# Fitting a minibinder to a DUF861 protein

A tryptophan, with the largest side chain a protein can offer, sits in a strand of the site we are looking at today. Our target is a DUF861 domain-containing protein from Actinomycetota, and its partner is a helical minibinder of 92 residues.

Target sequence: MSERVEPTITVLSGSTISVPEAVAKPNSIDGQMESVLMAWISPDEAVETGIWECSPGTFIVHRDGYDEIAQILSGSATITGEDGTVVELKVDSTIVTPEGWRGTWVVHEPIRKMFVIRRFK

Starting binder: GAEEVRREYLAIYKDEEDPDRVLALIYGLQMVLAKKRGDKAAFEEAYKKLAEIPGGHMEYPRVGYRFKNYSAEDFEVLIEVARERLAELEAR

In silico complex, binder last:
């Protein structure tokens, strides 16, 4: 029987932590660059959290198989759902885009967000 | 050493049976290795392939998290193990 590993806490200084070098965003229509810092993945792989950064521009989102909770740490964006709902995001905005949500993000200035993704099997 | 790296791989990925998921893992690992070596061309080539796999792009930040203290040599072993697994799955 394996020795039990004690759980530990993770601290994420979201506004200041460095993110990796950006790569081209696949779902962008404007050549946006994005970076994801993965800060924690739950042992059962159901939950992950970290920091995302993205350059200005437009990208298309399909939340297939997961929910996302996110808080904007810097920058701003407008999101438009397929149902026509328009939401303006700015610093301190917290948004939930649940599984099945589809829409468009227009990023107005370099944006940074903390995200929590919950995956369904 | 290499034995410990293989053990860590199995602890995380032993139940993965989808060849596309193993392939995405290989490309994500190759991106981290290329980054450690300053090889921008290899980095971009691996990313192009990773981005073609549905949902695969997240594998790069995931392996960066899981193996953040691993050396380039450790990443070479991870890639070798993943390729062995891919070959097993494709032979079925």
């Amino acid at each position: 029987m394996s020795e039990r590993v004690e759980p530990t806490i993770t601290v994420l200084s979201g506004s200041t932590i460095s993110v990796p070098e950006a790569v081209a965003k696949p779902n962008s229509i404007d050549g946006q660059m994005e970076s994801v810092l993965m800060a924690w993945i739950s042992p059962d792989e159901a939950v992950e959290t970290g920091i995302w950064e993205c350059s200005p521009g437009t990208f298309i989102v399909h939340r297939d198989g997961y929910d996302e909770i996110a808080q904007i740490l810097s920058g701003s964006a407008t999101i438009t759902g397929e149902d026509g709902t328009v939401v303006e995001l700015k610093v301190d905005s917290t948004i939930v885009t649940p599984e099945g949500w589809r829409g468009t993000w227009v990023v107005h200035e370099p944006i940074r967000k903390m995200f929590v993704i919950r995956r369904f099997k | 050493g290499a034995e410990e790296v293989r053990r860590e791989y199995l602890a995380i990925y032993k139940d993965e049976e989808d060849p596309d998921r193993v392939l995405a893992l290989i490309y994500g690992l190759q991106m981290v290795l290329a980054k450690k070596r300053g090889d921008k061309a290899a980095f971009e080539e691996a990313y192009k392939k990773l981005a073609e796999i549905p949902g695969g792009h997240m594998e790069y930040p995931r392996v960066g998290y899981r193996f953040k203290n691993y050396s380039a040599e450790d990443f070479e072993v991870l890639i070798e193990v993943a390729r062995e697994r891919l070959a097993e799955l494709e032979a079925r």

That tryptophan is Trp40. The binder's fourth helix lies against its strand, from Val36 to Ile41, while the third helix meets the target loop around Val23. Every structure and every effect on binding here comes from computation, not experiment. We compare each mutant with the baseline, the best design up to that point.

## 1. Y65I

With Y65I, the predicted interface is far less stable, and no reliable pose emerges. Binder Tyr65, in helix 4, lies across target Met38, Ala39, Trp40 and Ile41. A short, branched isoleucine probably cannot span that stretch.

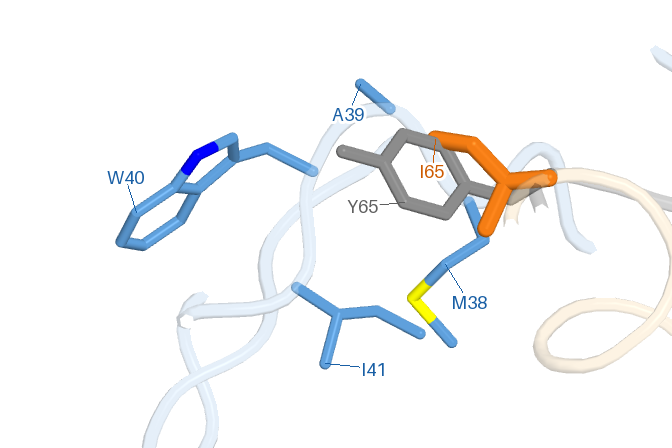
Y65I beside target Met38, Ala39, Trp40 and Ile41, with the old side chain gray, the new one orange and the target's residues blue. These views use one predicted model apiece and draw its polar contacts as dashes; the discussion ignores those that don't recur across predictions.

## 2. P61L

We would expect the P61L mutant to bind more weakly than the baseline. Leucine, also in helix 4, keeps proline's contact with target Val36 and adds Met38. But the pose shifts, and the salt bridge from binder Lys35 to target Glu21 is among the losses, which may outweigh the added packing.

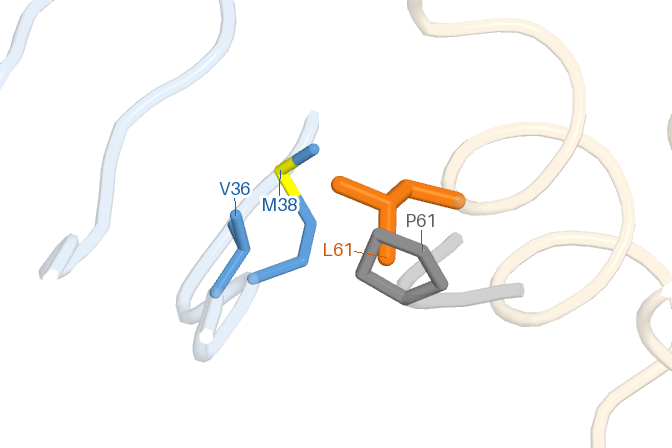
P61L beside target Val36 and Met38.

## 3. F43N and R66E

Following F43N and R66E, predicted binding falls sharply, leaving no dependable pose. In the baseline, binder Phe43 rests on target Val23, and binder Arg66 pairs with target Glu45. Removing a hydrophobic ring or placing acid against acid could each be responsible.

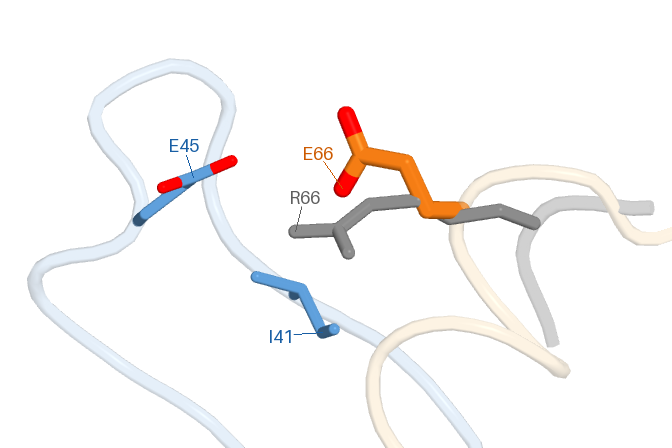
R66E beside target Ile41 and Glu45.

## 4. F43Y

F43Y plausibly makes the interface less stable. The helix 3 ring still touches target Val23, so the contacts don't explain the loss. Perhaps the added hydroxyl is poorly accommodated.

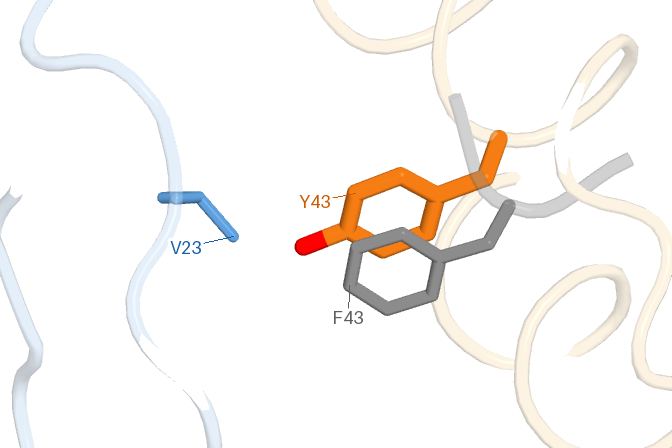
F43Y beside target Val23.

## 5. A51S and R62P

We would expect A51S with R62P to bind much more weakly, and no pose can be trusted. Binder Ala51 has no steady contact to lose, but Arg62 packs against target Ile41 and pairs with Glu48. Proline removes that charge and may distort helix 4, making it the likelier cause.

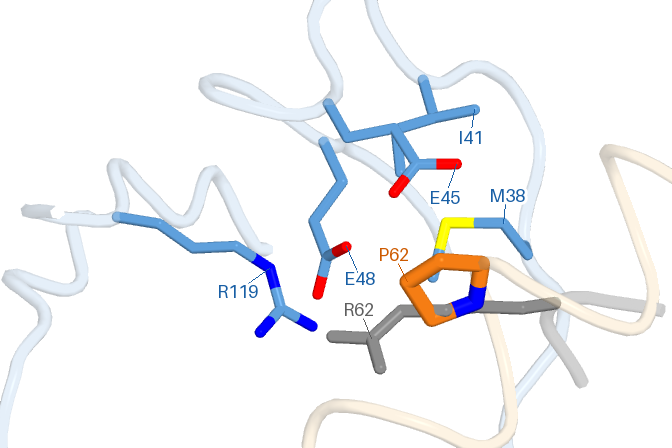
R62P beside target Met38, Ile41, Glu45, Glu48 and Arg119.

## 6. P61W

Following P61W, predicted binding is greatly enhanced. Where proline touches only target Val36, tryptophan also covers Pro20, Val23 and Ser35. Its broad ring seems to bridge loop and strand, burying hydrophobic surface on both. Nearby, binder Met58 picks up target Phe115. This mutant becomes our baseline.

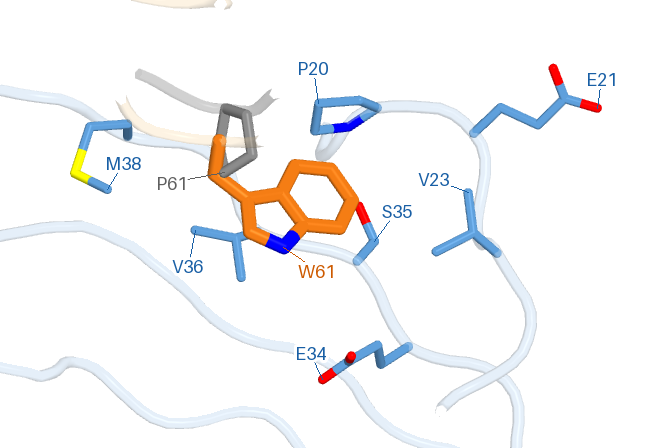
P61W beside target Pro20, Val23, Ser35 and Val36.

## 7. W61N

After W61N, the interface is plausibly far less stable. Asparagine touches target Val36 and Met38 but leaves the loop uncovered, and binder Met58 loses Val36 and Phe115. A small polar group appears to be a poor substitute for the ring.

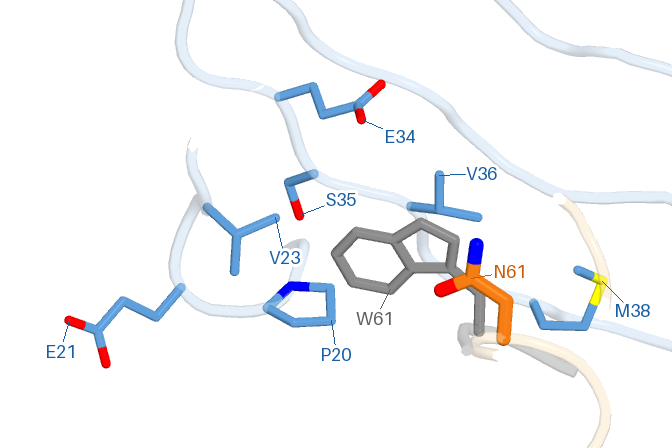
W61N beside target Pro20, Val23, Val36 and Met38.

## 8. Y47N, K48R and A51G

We would expect Y47N, K48R and A51G together to bind more tightly. All lie in helix 3. Binder Tyr47 packs against target Val23 and Pro26 and hydrogen-bonds to Glu34; asparagine instead bonds to the backbone of Ala24. Arg48 has no steady contact, and Gly51 only grazes target Pro26.

Meanwhile, binder Tyr60 reaches target Val23, and Trp61 reaches Glu34. Smaller side chains may let the loop settle closer, though we cannot credit any one replacement. All three go forward.

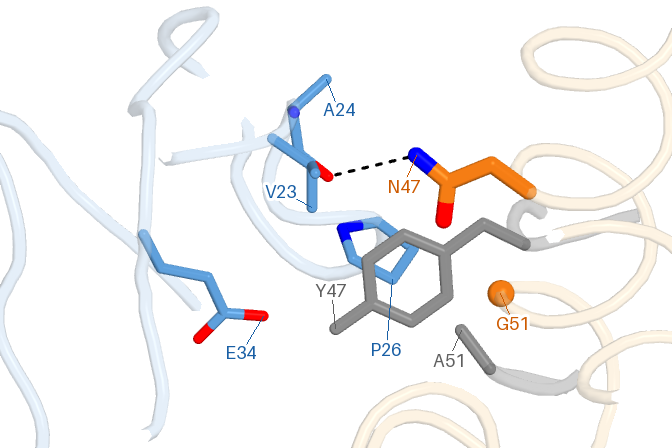
Y47N and A51G beside target Val23, Ala24, Pro26 and Glu34.

## 9. L50S and Y65K

Following L50S and Y65K, predicted binding is enhanced. Binder position 50 goes from no steady contact to brushing target Pro26. Lys65 covers the same stretch as tyrosine, with the backbone hydrogen bond moving from target Ile41 to Ala39. Lysine's long hydrocarbon stem probably supplies the reach that isoleucine lacks.

Binder Pro54 also gains target His62 and Asp64. The two effects cannot be separated, and the pair joins the baseline.

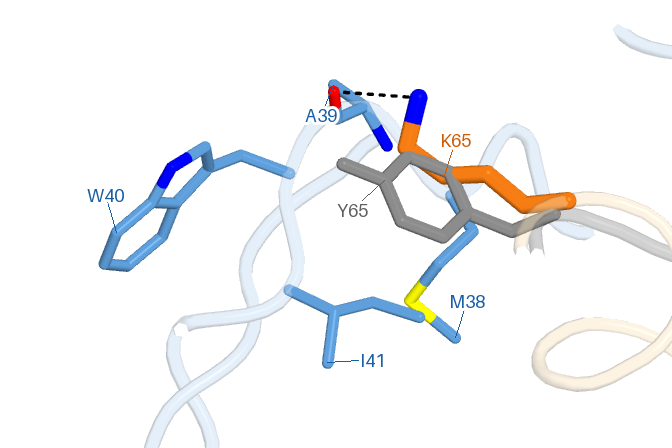
Y65K beside target Met38, Ala39, Trp40 and Ile41.

## 10. R21Q

R21Q plausibly leaves the interface less stable. Binder Arg21, in helix 2, hydrogen-bonds to the backbone of target Gly65 and Phe120, whereas glutamine makes no steady contact. Those bonds seem worth the cost of sitting near the target's positive Arg119.

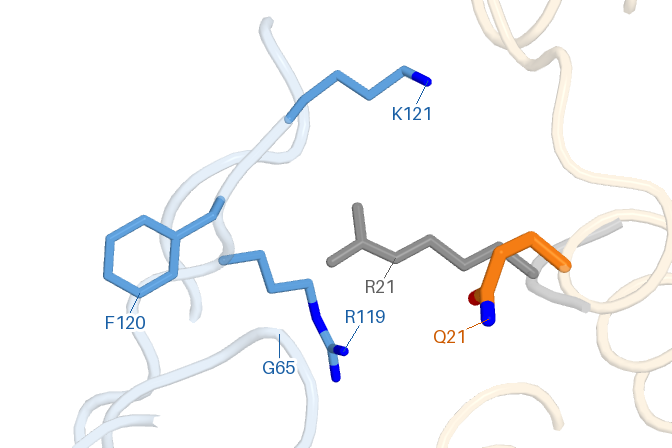
R21Q beside target Gly65, Arg119, Phe120 and Lys121.

## 11. I12Y, F43V and R66H

We would expect I12Y, F43V and R66H together to bind far more weakly. Binder positions 12 and 66 both let go of target Glu45, and Val43 loses the hold phenylalanine has on target Val23. The pose shifts and binder Arg21 loses its backbone bonds, so the damage may be shared.

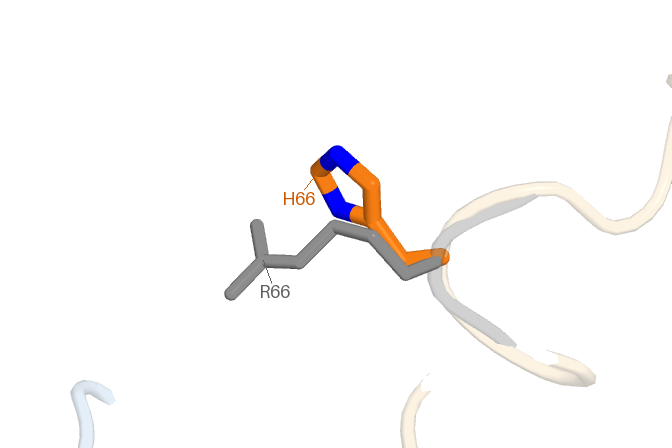
R66H, with the old binder laid onto the new pose and no target residue close enough to draw.

## 12. R66N

Following R66N, predicted binding is essentially unaltered. Binder Arg66 packs against target Ile41, bonds to the Ser42 backbone and forms a salt bridge with Glu45. Asparagine offers just a hydrogen bond to Glu45, which suggests that a neutral polar partner suffices. The baseline keeps arginine.

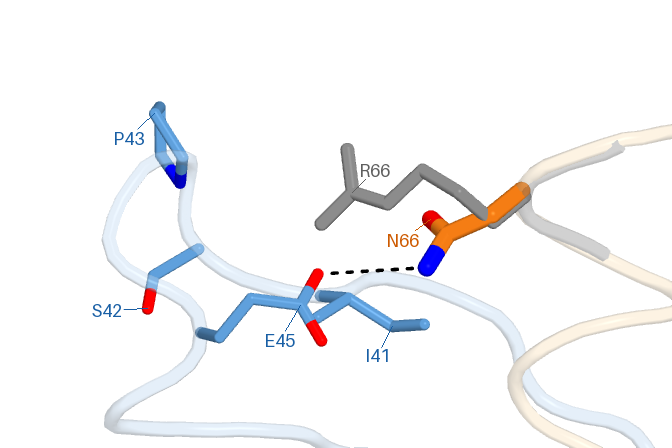
R66N beside target Ile41, Ser42, Pro43 and Glu45.

## 13. R21H, M58Q and R62K

With R21H, M58Q and R62K, the interface is plausibly less stable. Binder His21 loses arginine's backbone bonds, and Gln58 trades packing on target Val36 and Phe115 for a hydrogen bond to Glu48. Binder Lys62 keeps the salt bridge to Glu48 and adds one to Glu45, apparently too little compensation.

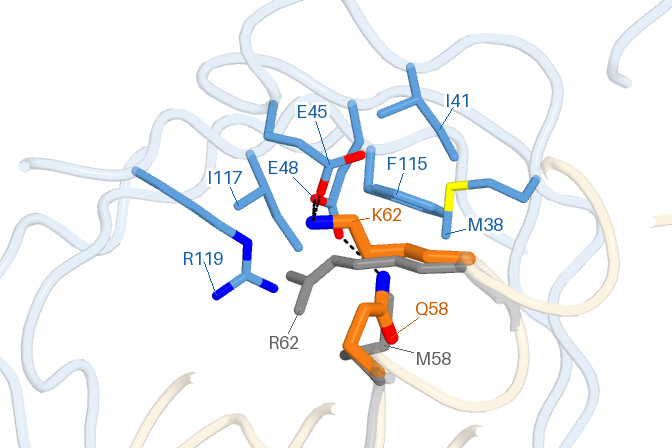
R62K and M58Q beside target Ile41, Glu45, Glu48 and Phe115.

## 14. N47H and W61Q

We would expect N47H with W61Q to bind much more weakly, and no credible pose appears. The mutant replaces both the asparagine bonded to target Ala24 and the ring bridging loop and strand. Given W61N, losing tryptophan is the likelier cause.

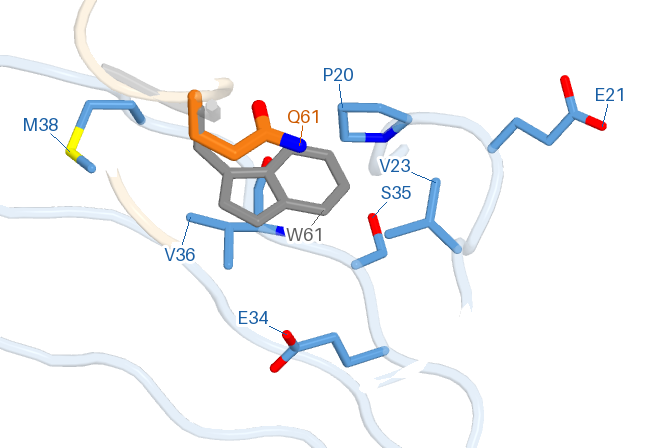
W61Q beside target Pro20, Val23, Glu34, Ser35 and Val36.

## 15. M58I, W61N and K65A

Following M58I, W61N and K65A, predicted binding drops steeply. Binder Ile58 loses target Val36 and Phe115, Asn61 retains only Val36, and Ala65 only Met38. These shorter side chains seem to strip helix 4 of much of its grip.

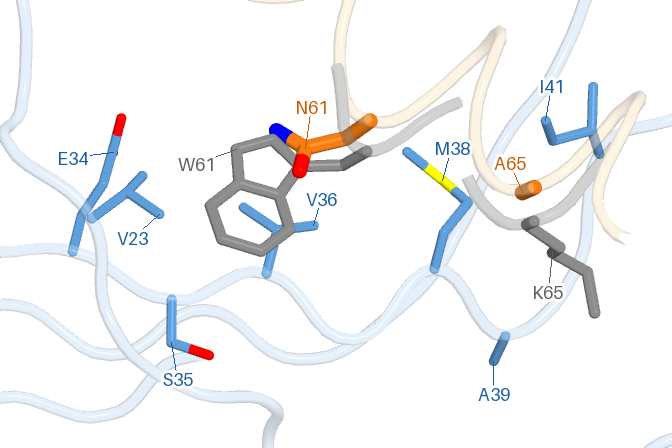
W61N and K65A beside target Val23, Val36, Met38, Ala39 and Ile41.

## 16. K35R, R48K and G51R

After K35R, R48K and G51R, the interface is plausibly far less stable. Binder Arg35 preserves the salt bridge to target Glu21, and position 48 contributes little either way. Arg51 presses on target Pro26 and Asn27, where glycine leaves room. Its bulk may nudge the binder away, since contacts with target His62 and Gly65 disappear.

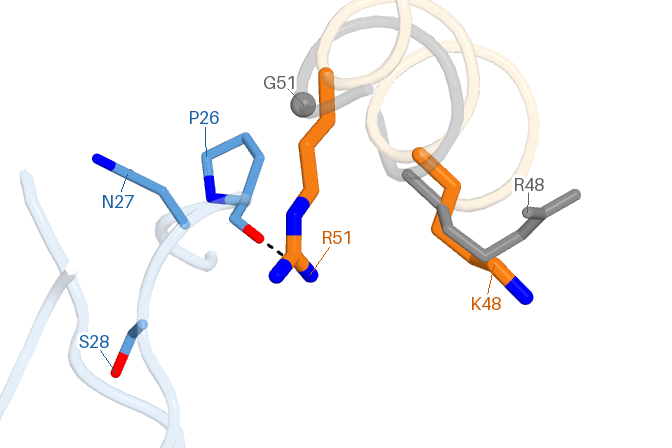
G51R and R48K beside target Pro26, Asn27 and Ser28.

## 17. R21F, N47Y and K65F

We would expect R21F, N47Y and K65F together to bind far more weakly. Binder Phe21 cannot make arginine's hydrogen bonds. Tyr47 keeps the bond to target Ala24 but loses Pro26, and Phe65 covers the strand without bonding to Ala39. Lost polar anchors may explain the decline, though none is isolated here.

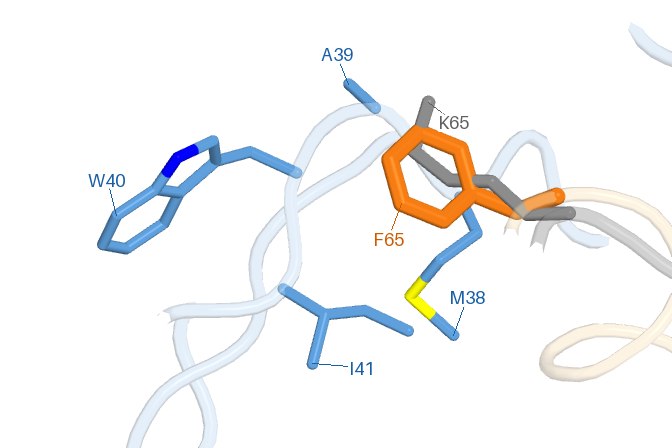
K65F beside target Met38, Ala39, Trp40 and Ile41.

## What this target wants

The best design is mutant 9, carrying Y47N, K48R, L50S, A51G, P61W and Y65K. It has a confidently modelled interface and is predicted to bind far better than the starting design.

Final binder: GAEEVRREYLAIYKDEEDPDRVLALIYGLQMVLAKKRGDKAAFEEANRKSGEIPGGHMEYWRVGKRFKNYSAEDFEVLIEVARERLAELEAR

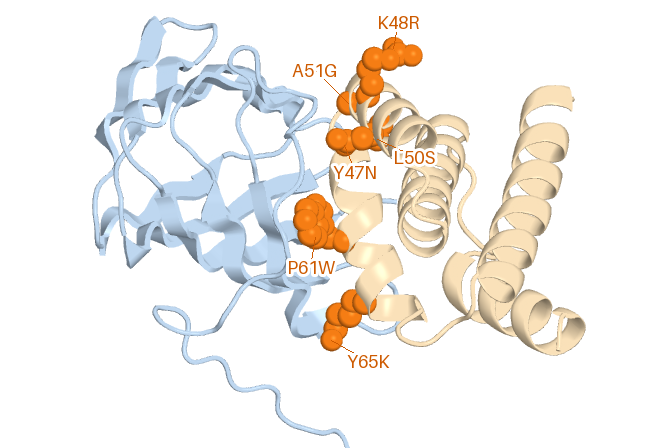
The whole final complex, with the target pale blue, the binder pale orange and side chains that differ from the start as orange spheres.

Above all, the predictions favor tryptophan at binder position 61, joining the target's Pro20 and Val23 to the strand at Val36. Along the same helix, they favor a long side chain at 65 across target Met38 to Ile41 and, more tentatively, methionine at 58 against Phe115 and a positive charge at 62 facing Glu48. Position 66 accepts arginine or asparagine opposite target Glu45.

At the edges, they favor binder Arg21 for its backbone hydrogen bonds and Phe43 against target Val23. Small residues at 47, 50 and 51 appear to suit the loop around target Pro26, although that evidence comes from combined replacements.

The predictions argue against smaller or polar residues at 61, isoleucine at 65, tyrosine at 43 and giving up Arg21. Proline at 62, an acid at 66 and bulk at 51 also look risky, though each is seen only alongside other changes.